# Side-chain swaps in a nanobody against PTS sorbitol transporter subunit IIA

The starting design was a 117-residue nanobody modelled against subunit IIA of a PTS sorbitol transporter from Actinomycetes. All structures here were computed, and every statement about binding is a prediction from a modelled interface, not a measurement.

Target sequence, possibly one domain of the protein: MAVYYESTILRAGEEAPDMLDGGVVILYADPIPDALESVSVVHSPAGAPEREVRVGDVFRLGEEEVELIAVGDRAHENLKTLGHIVVYVNPEEGTQLLPGAVHGRGTVSLPSAGAKLSLSGQP

Starting nanobody: QLQLVESGGGLVQAGGSLRLSCTASGSYDIIGWFRQGPGKEREFVAYILVIGSKAYYADSVKGRFTISRDNAKNTLYLQMNSLKSEDTAVYYCAAGSSLDSLVMEVWGKGTRVTVSS

Predicted structure:
């Protein structure tokens, strides 16, 4: 397992906790469109992802981990260009995989400013 | 390939109502309406996140416009009430994996709304 994407949490919008209670984390790097501020967890990437996002990778948010079980066909490009990815945590069977989303199994909680996030997996 | 087709635009008196429709031929994470008035930049109007059916509105339309989606028909609606002259614009349906107007993947051709006094 090697980390290929690292970032620092800057802030969370006022509705991000409600999204998280529903099992959804919306990540977006600055500059974020005003319309998305309230639902997003805003972060500052250390750099672009060193490789594509894959099934089996581990998304870490603070001390919580999510193992990816499906990857939407726009997720990598959005992460690369916008720092944007939508993580569905423990979705019900049959939940539609949307283009900008990843599905995973694990746990998440609302991160504090300064917390770290990462993606890791086999090289 | 995702395609968007808008309809419902037209001429309406101030205080009136219109309903815009946008039929999509594919999947998306987010779908919404933008508009461009005379001499202005394209601006956000309203969107729906497919997850959780969360809707958001620009301050200028909040309370007057309602966005909704018919999942079975894959059709987005914008119910516009209490229309004002400043609502005159070409309205665009847009969809993709992000709401950023610079990176939205698919745009409709637009439907013109004219609000007369």
């Amino acid at each position: 397992m090697a980390v290929y994407y690292e970032s620092t949490i800057l802030r969370a919008g006022e509705e991000a906790p409600d999204m998280l209670d529903g099992g959804v984390v919306i990540l977006y790097a600055d500059p974020i469109p005003d319309a998305l501020e309230s639902v997003s967890v805003v972060h500052s990437p250390a750099g672009a992802p060193e490789r594509e996002v894959r099934v089996g990778d581990v998304f870490r948010l603070g001390e919580e981990e999510v193992e990816l079980i499906a990857v939407g066909d726009r997720a990598h490009e959005n992460l690369k260009t916008l720092g944007h990815i939508v993580v569905y945590v423990n979705p019900e069977e049959g939940t539609q995989l949307l283009p900008g989303a990843v599905h995973g199994r694990g746990t998440v909680s609302l991160p504090s400013a300064g917390a770290k996030l990462s993606l890791s997996g086999q090289p | 390939q995702l395609q968007l087709v808008e309809s419902g635009g037209g001429l309406v008196q101030a205080g009136g109502s219109l309903r815009l429709s946008c039929t999509a031929s594919g999947s998306y994470d987010i779908i919404g309406w933008f508009r461009q008035g005379p001499g202005k930049e394209r601006e956000f109007v309203a969107y729906i996140l497919v997850i959780g059916s969360k809707a958001y509105y620009a301050d200028s339309v909040k309370g007057r416009f309602t966005i909704s989606r018919d999942n079975a028909k894959n059709t987005l609606y914008l119910q516009m009430n209490s229309l004002k002259s400043e609502d005159t614009a070409v309205y665009y349906c847009a969809a993709g994996s992000s709401l950023d107007s610079l990176v939205m993947e698919v745009w409709g051709k637009g439907t013109r709304v004219t609000v007369s006094s």

Numbering runs sequentially along each chain, not by an antibody scheme. In the binder's CDR1 loop, D29 rested on target P99. In CDR2, V50 met target L98, I51 sat in a hydrophobic patch, and K54 formed a salt bridge with target E15. CDR3 residues S97 to D100 stretched across target R74, N78, H84, Y28, L36 and P33, while E105 paired with target R74. Framework residues F44 and Y47 leaned on target A35.

Each variant was built on and compared with the best design so far, called the template.

## The central strands and their surroundings

S98Y replaced a binder serine that hydrogen-bonded to target Y28. What the swap did, in the prediction, was reduce binding sharply. The variant had no reliable pose, but a bulky ring plausibly could not fit where a small hydroxyl had served.

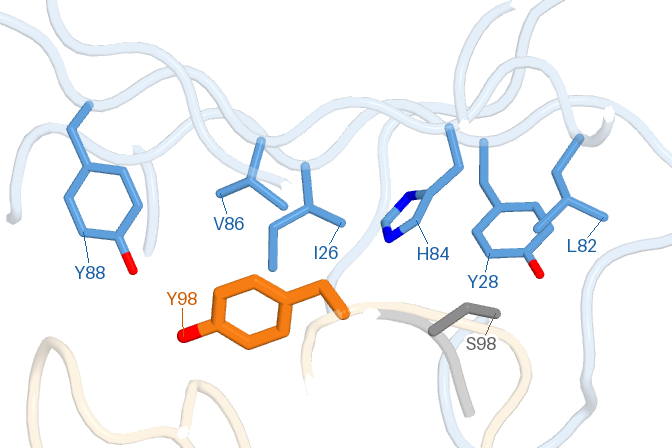
S98Y, with the old side chain in gray, the new one in orange, and target residues including Y28, L82 and H84 in blue. Only one of the repeated predictions is pictured each time, with dashes for its possible hydrogen bonds; only those that persist from model to model count as bonds in the text.

I51P changed the isoleucine lying against target M19, V24 and Y88. The variant's predicted grip was about as tight as before. Proline kept target Y88 and exchanged the other contacts for L98, apparently an even trade. The template retained I51.

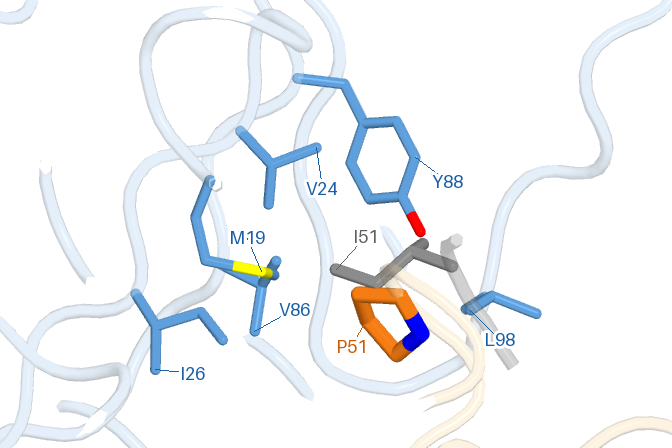
I51P among target M19, V24, Y88 and L98.

I51F offered the same hydrophobic patch an aromatic ring. Swapping it in left the nanobody a weaker predicted binder. Its placement was uncertain, though the result suggested that shape mattered here as well as hydrophobicity.

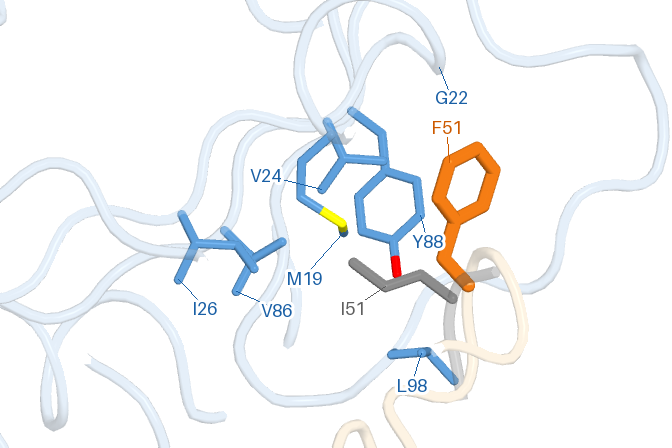
I51F with target M19, V24, I26 and Y88.

Y56W enlarged a binder tyrosine that only grazed target A35, S38 and V39. Its computed effect was to leave binding essentially as it was. Tryptophan settled against target A35, probably adding too little to matter, and was not kept.

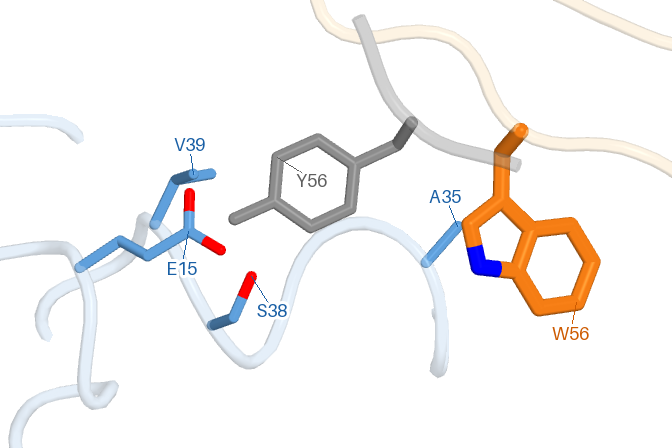
Y56W beside target A35, S38 and V39.

S97Q lengthened a residue that lay against target R74 and hydrogen-bonded to target N78 and, through its backbone, H84. The modelled grip was far looser than before. No dependable pose emerged; glutamine is also polar, but may have been too long for the site.

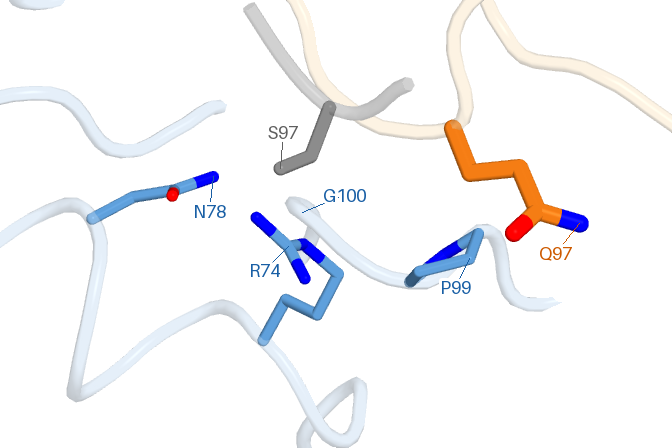
S97Q near target R74, N78, P99 and G100.

I51R put a charge in place of the isoleucine touching target M19, V24 and Y88. The swap made for a weaker predicted binder. Its contacts could not be assigned, but burying a long, charged side chain among nonpolar ones is usually costly.

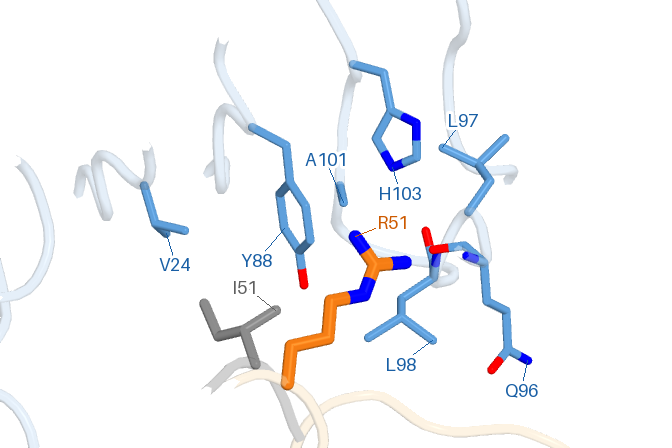
I51R laid onto the template's pose, with target V24, Y88, L97 and L98.

S27F altered a CDR1 serine that merely brushed target Q96 and P99. What it did was cut predicted binding severely. The model gave no trustworthy pose, and the serine's faint contacts did not explain so large a loss.

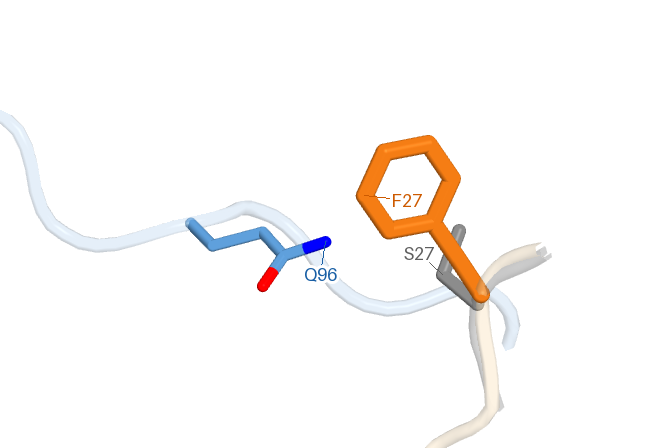
S27F laid onto the template's pose, next to target Q96.

I51W brought the largest side chain to the isoleucine's place against target M19, V24 and Y88. This variant's computed hold was looser than the template's. As with phenylalanine, the pose was unresolved, and the ring was probably too bulky.

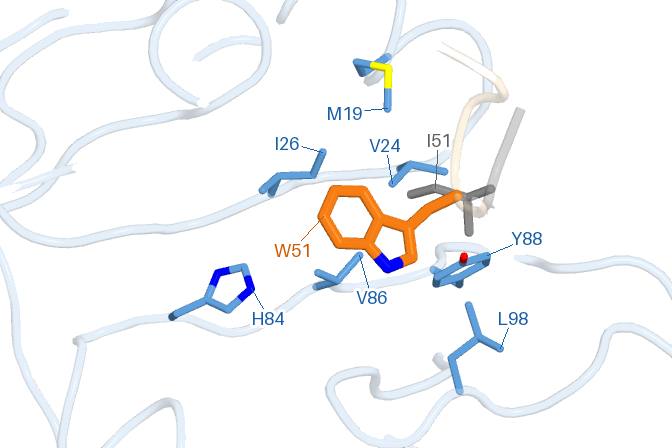
I51W among target M19, V24, V86 and Y88.

## The target loop around P99 and G100

D29S shortened the binder aspartate that rested on target P99 and hydrogen-bonded to the backbone of G100. Swapping in serine left a much weaker binder in the prediction. There was no firm pose to inspect, but serine may have been unable to reach that backbone.

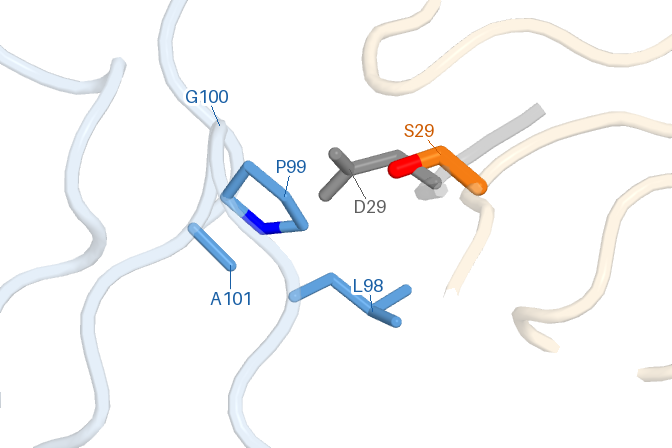
D29S beside target L98, P99, G100 and A101.

D29E kept the charge of that same aspartate and added a methylene group. Its predicted effect was a steep drop in binding, again without a settled pose. Charge alone evidently did not suffice, which suggested that the carboxylate's distance from target G100 mattered. The starting design remained the template.

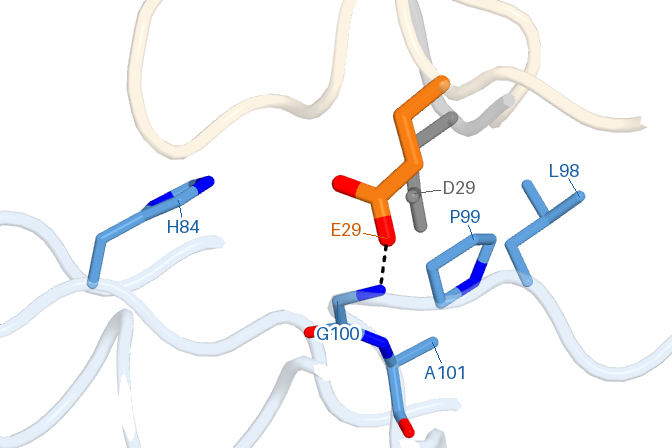
D29E with target H84, P99 and G100.

## The helices flanking the strands, and the neighbouring loop

G52I added a side chain to a binder position with no lasting target contact. The variant's predicted grip was tighter than before, and it became the template. I52 packed against target M19 and V39, while binder I51 shifted from target M19 and V24 toward I26 and V86. Binder D100 gained target L82, and binder Y47 lost its packing on target A35. Fuller coverage of the hydrophobic patch was the likely benefit.

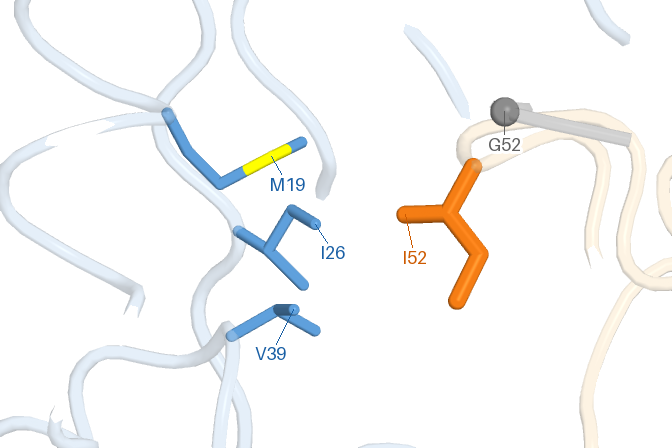
G52I, with the old binder laid onto the new pose, near target M19, I26 and V39.

D100L replaced the aspartate now touching target L82 with a hydrophobic residue of similar shape. The swap left the nanobody a far weaker predicted binder, with no convincing pose. A leucine neighbour might seem to invite another leucine, so the contact did not explain this; perhaps aspartate helped shape CDR3 or favored contact with water.

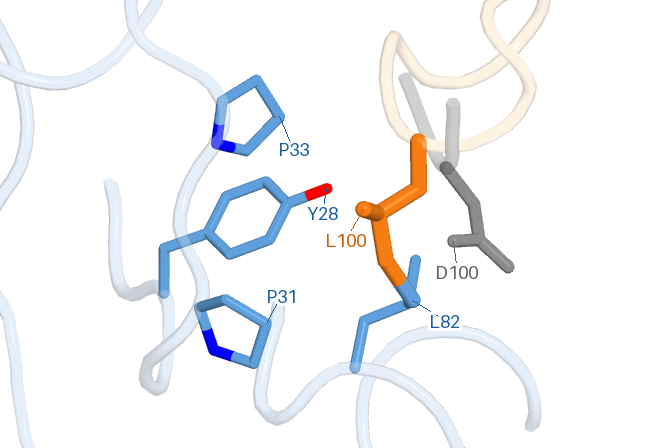
D100L near target Y28, P31, P33 and L82.

S97I changed a serine that, in this template, lay on target R74 and made a backbone hydrogen bond to N78. What isoleucine did was greatly reduce modelled binding, leaving the pose in doubt. Since polar glutamine and nonpolar isoleucine both fared badly, size was the likeliest common cause.

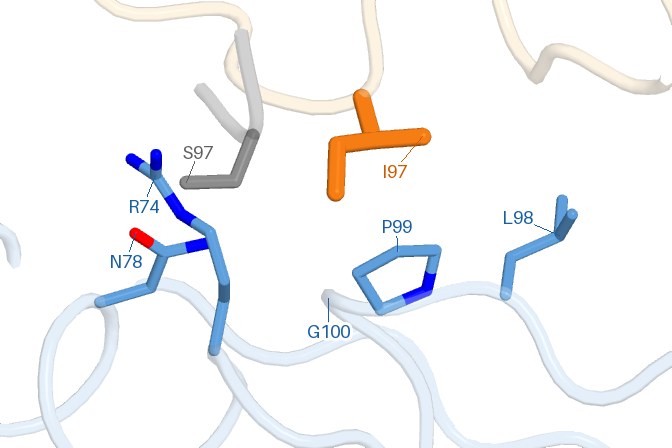
S97I with target R74, N78 and P99.

D29P put a rigid ring in place of the aspartate contacting target P99 and G100. The computed grip was much looser than before. The variant could not be placed with confidence, but proline has no side-chain group to accept the hydrogen bond and may also have bent CDR1.

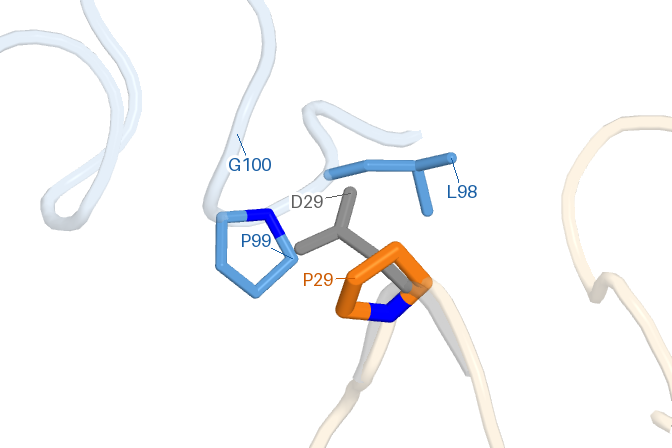
D29P laid onto the template's pose, beside target L98, P99 and G100.

V103R lengthened and charged a CDR3 residue that had no consistent contact with the target. Swapping in arginine left the nanobody a far stronger predicted binder, and V103R joined G52I in the template. R103 took over from binder D100 in packing against target L82. Binder I51 gained contacts with target V24 and Y88, S97 gained a hydrogen bond to target N78, and I52 lost target V39. No salt bridge appeared for R103, so its reach and these wider adjustments were likelier causes than charge pairing.

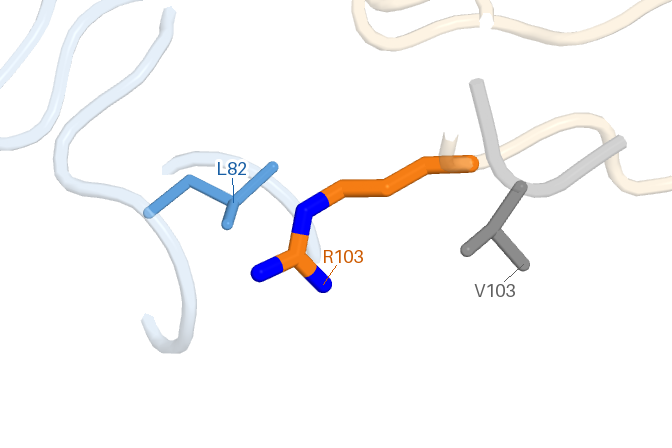
V103R next to target L82.

## The hydrophobic patch under CDR2

I51P was made on this template too, where isoleucine touched target V24, I26, V86 and Y88. What it did here was boost predicted binding, and it was carried forward. P51 sat on target V86, Y88 and L98, while binder I52 spread onto target V24, I26 and V39. Hydrogen bonds from binder S97 to target N78 and from the S98 backbone to target Y28 were lost. Proline had been neutral beside glycine, so its value probably depended on a neighbour able to fill the space it vacated, although R103 also distinguished the two backgrounds.

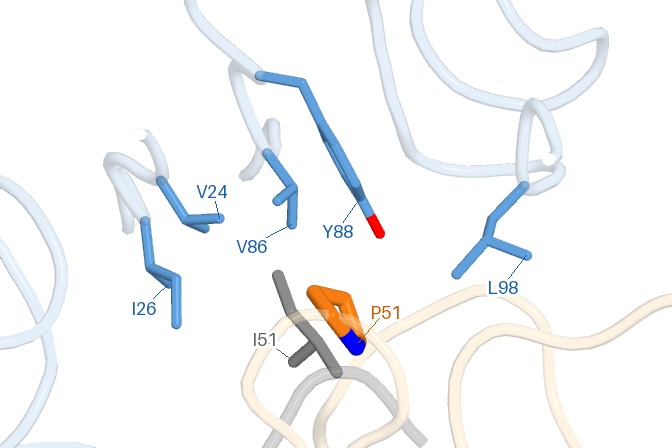
I51P among target V24, I26, V86, Y88 and L98.

P51L exchanged the proline on target V86, Y88 and L98 for a longer aliphatic residue. The variant's predicted grip was looser, so proline stayed. L51 occupied target V24, I26 and Y88, and binder I52 lost target V24, I26 and V39. The CDR3 hydrogen bonds returned, but apparently did not offset the competition between neighbours for one patch.

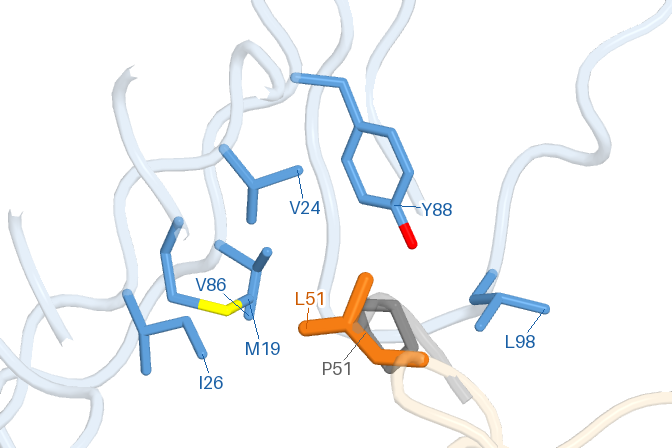
P51L with target M19, V24, I26 and Y88.

## The interface as a whole

The best design was I51P/G52I/V103R, which had a confidently modelled interface and was predicted to bind far better than the start.

Its sequence: QLQLVESGGGLVQAGGSLRLSCTASGSYDIIGWFRQGPGKEREFVAYILVPISKAYYADSVKGRFTISRDNAKNTLYLQMNSLKSEDTAVYYCAAGSSLDSLRMEVWGKGTRVTVSS

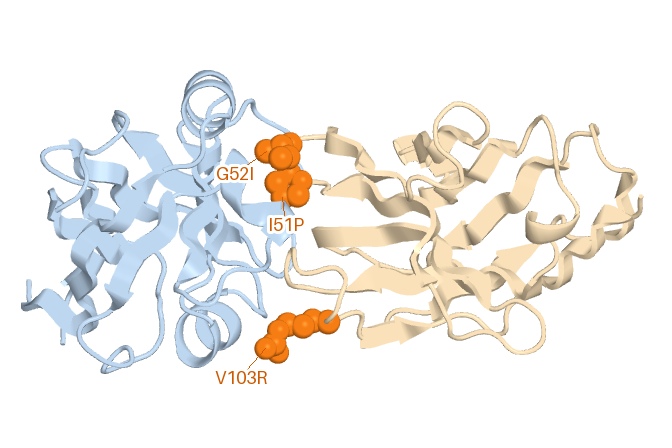
The whole complex, with the target in pale blue, the binder in pale orange, and the side chains of I51P/G52I/V103R as orange spheres.

The predictions favored a binder that covered the target's hydrophobic strands and adjacent helices with well-fitted aliphatic side chains. Compact P51 lay on target V86, Y88 and L98, beside branched I52 on M19, V24, I26 and V39. Binder L49, V50 and L99 completed this surface, with L99 reaching target I26, L36, H84 and V86.

Around that core, they favored aspartate at binder position 29 for the target's G100 backbone, small serines at 97 and 98, aspartate over leucine at 100, and a long arginine at 103 reaching target L82. Binder K54 kept its salt bridge with target E15, and Y56 hydrogen-bonded to the backbone of target A35. The changes to avoid, by these predictions, were aromatic or arginine side chains at binder position 51, leucine there beside I52, added bulk at 27, 97 or 98, and even a conservative replacement of D29.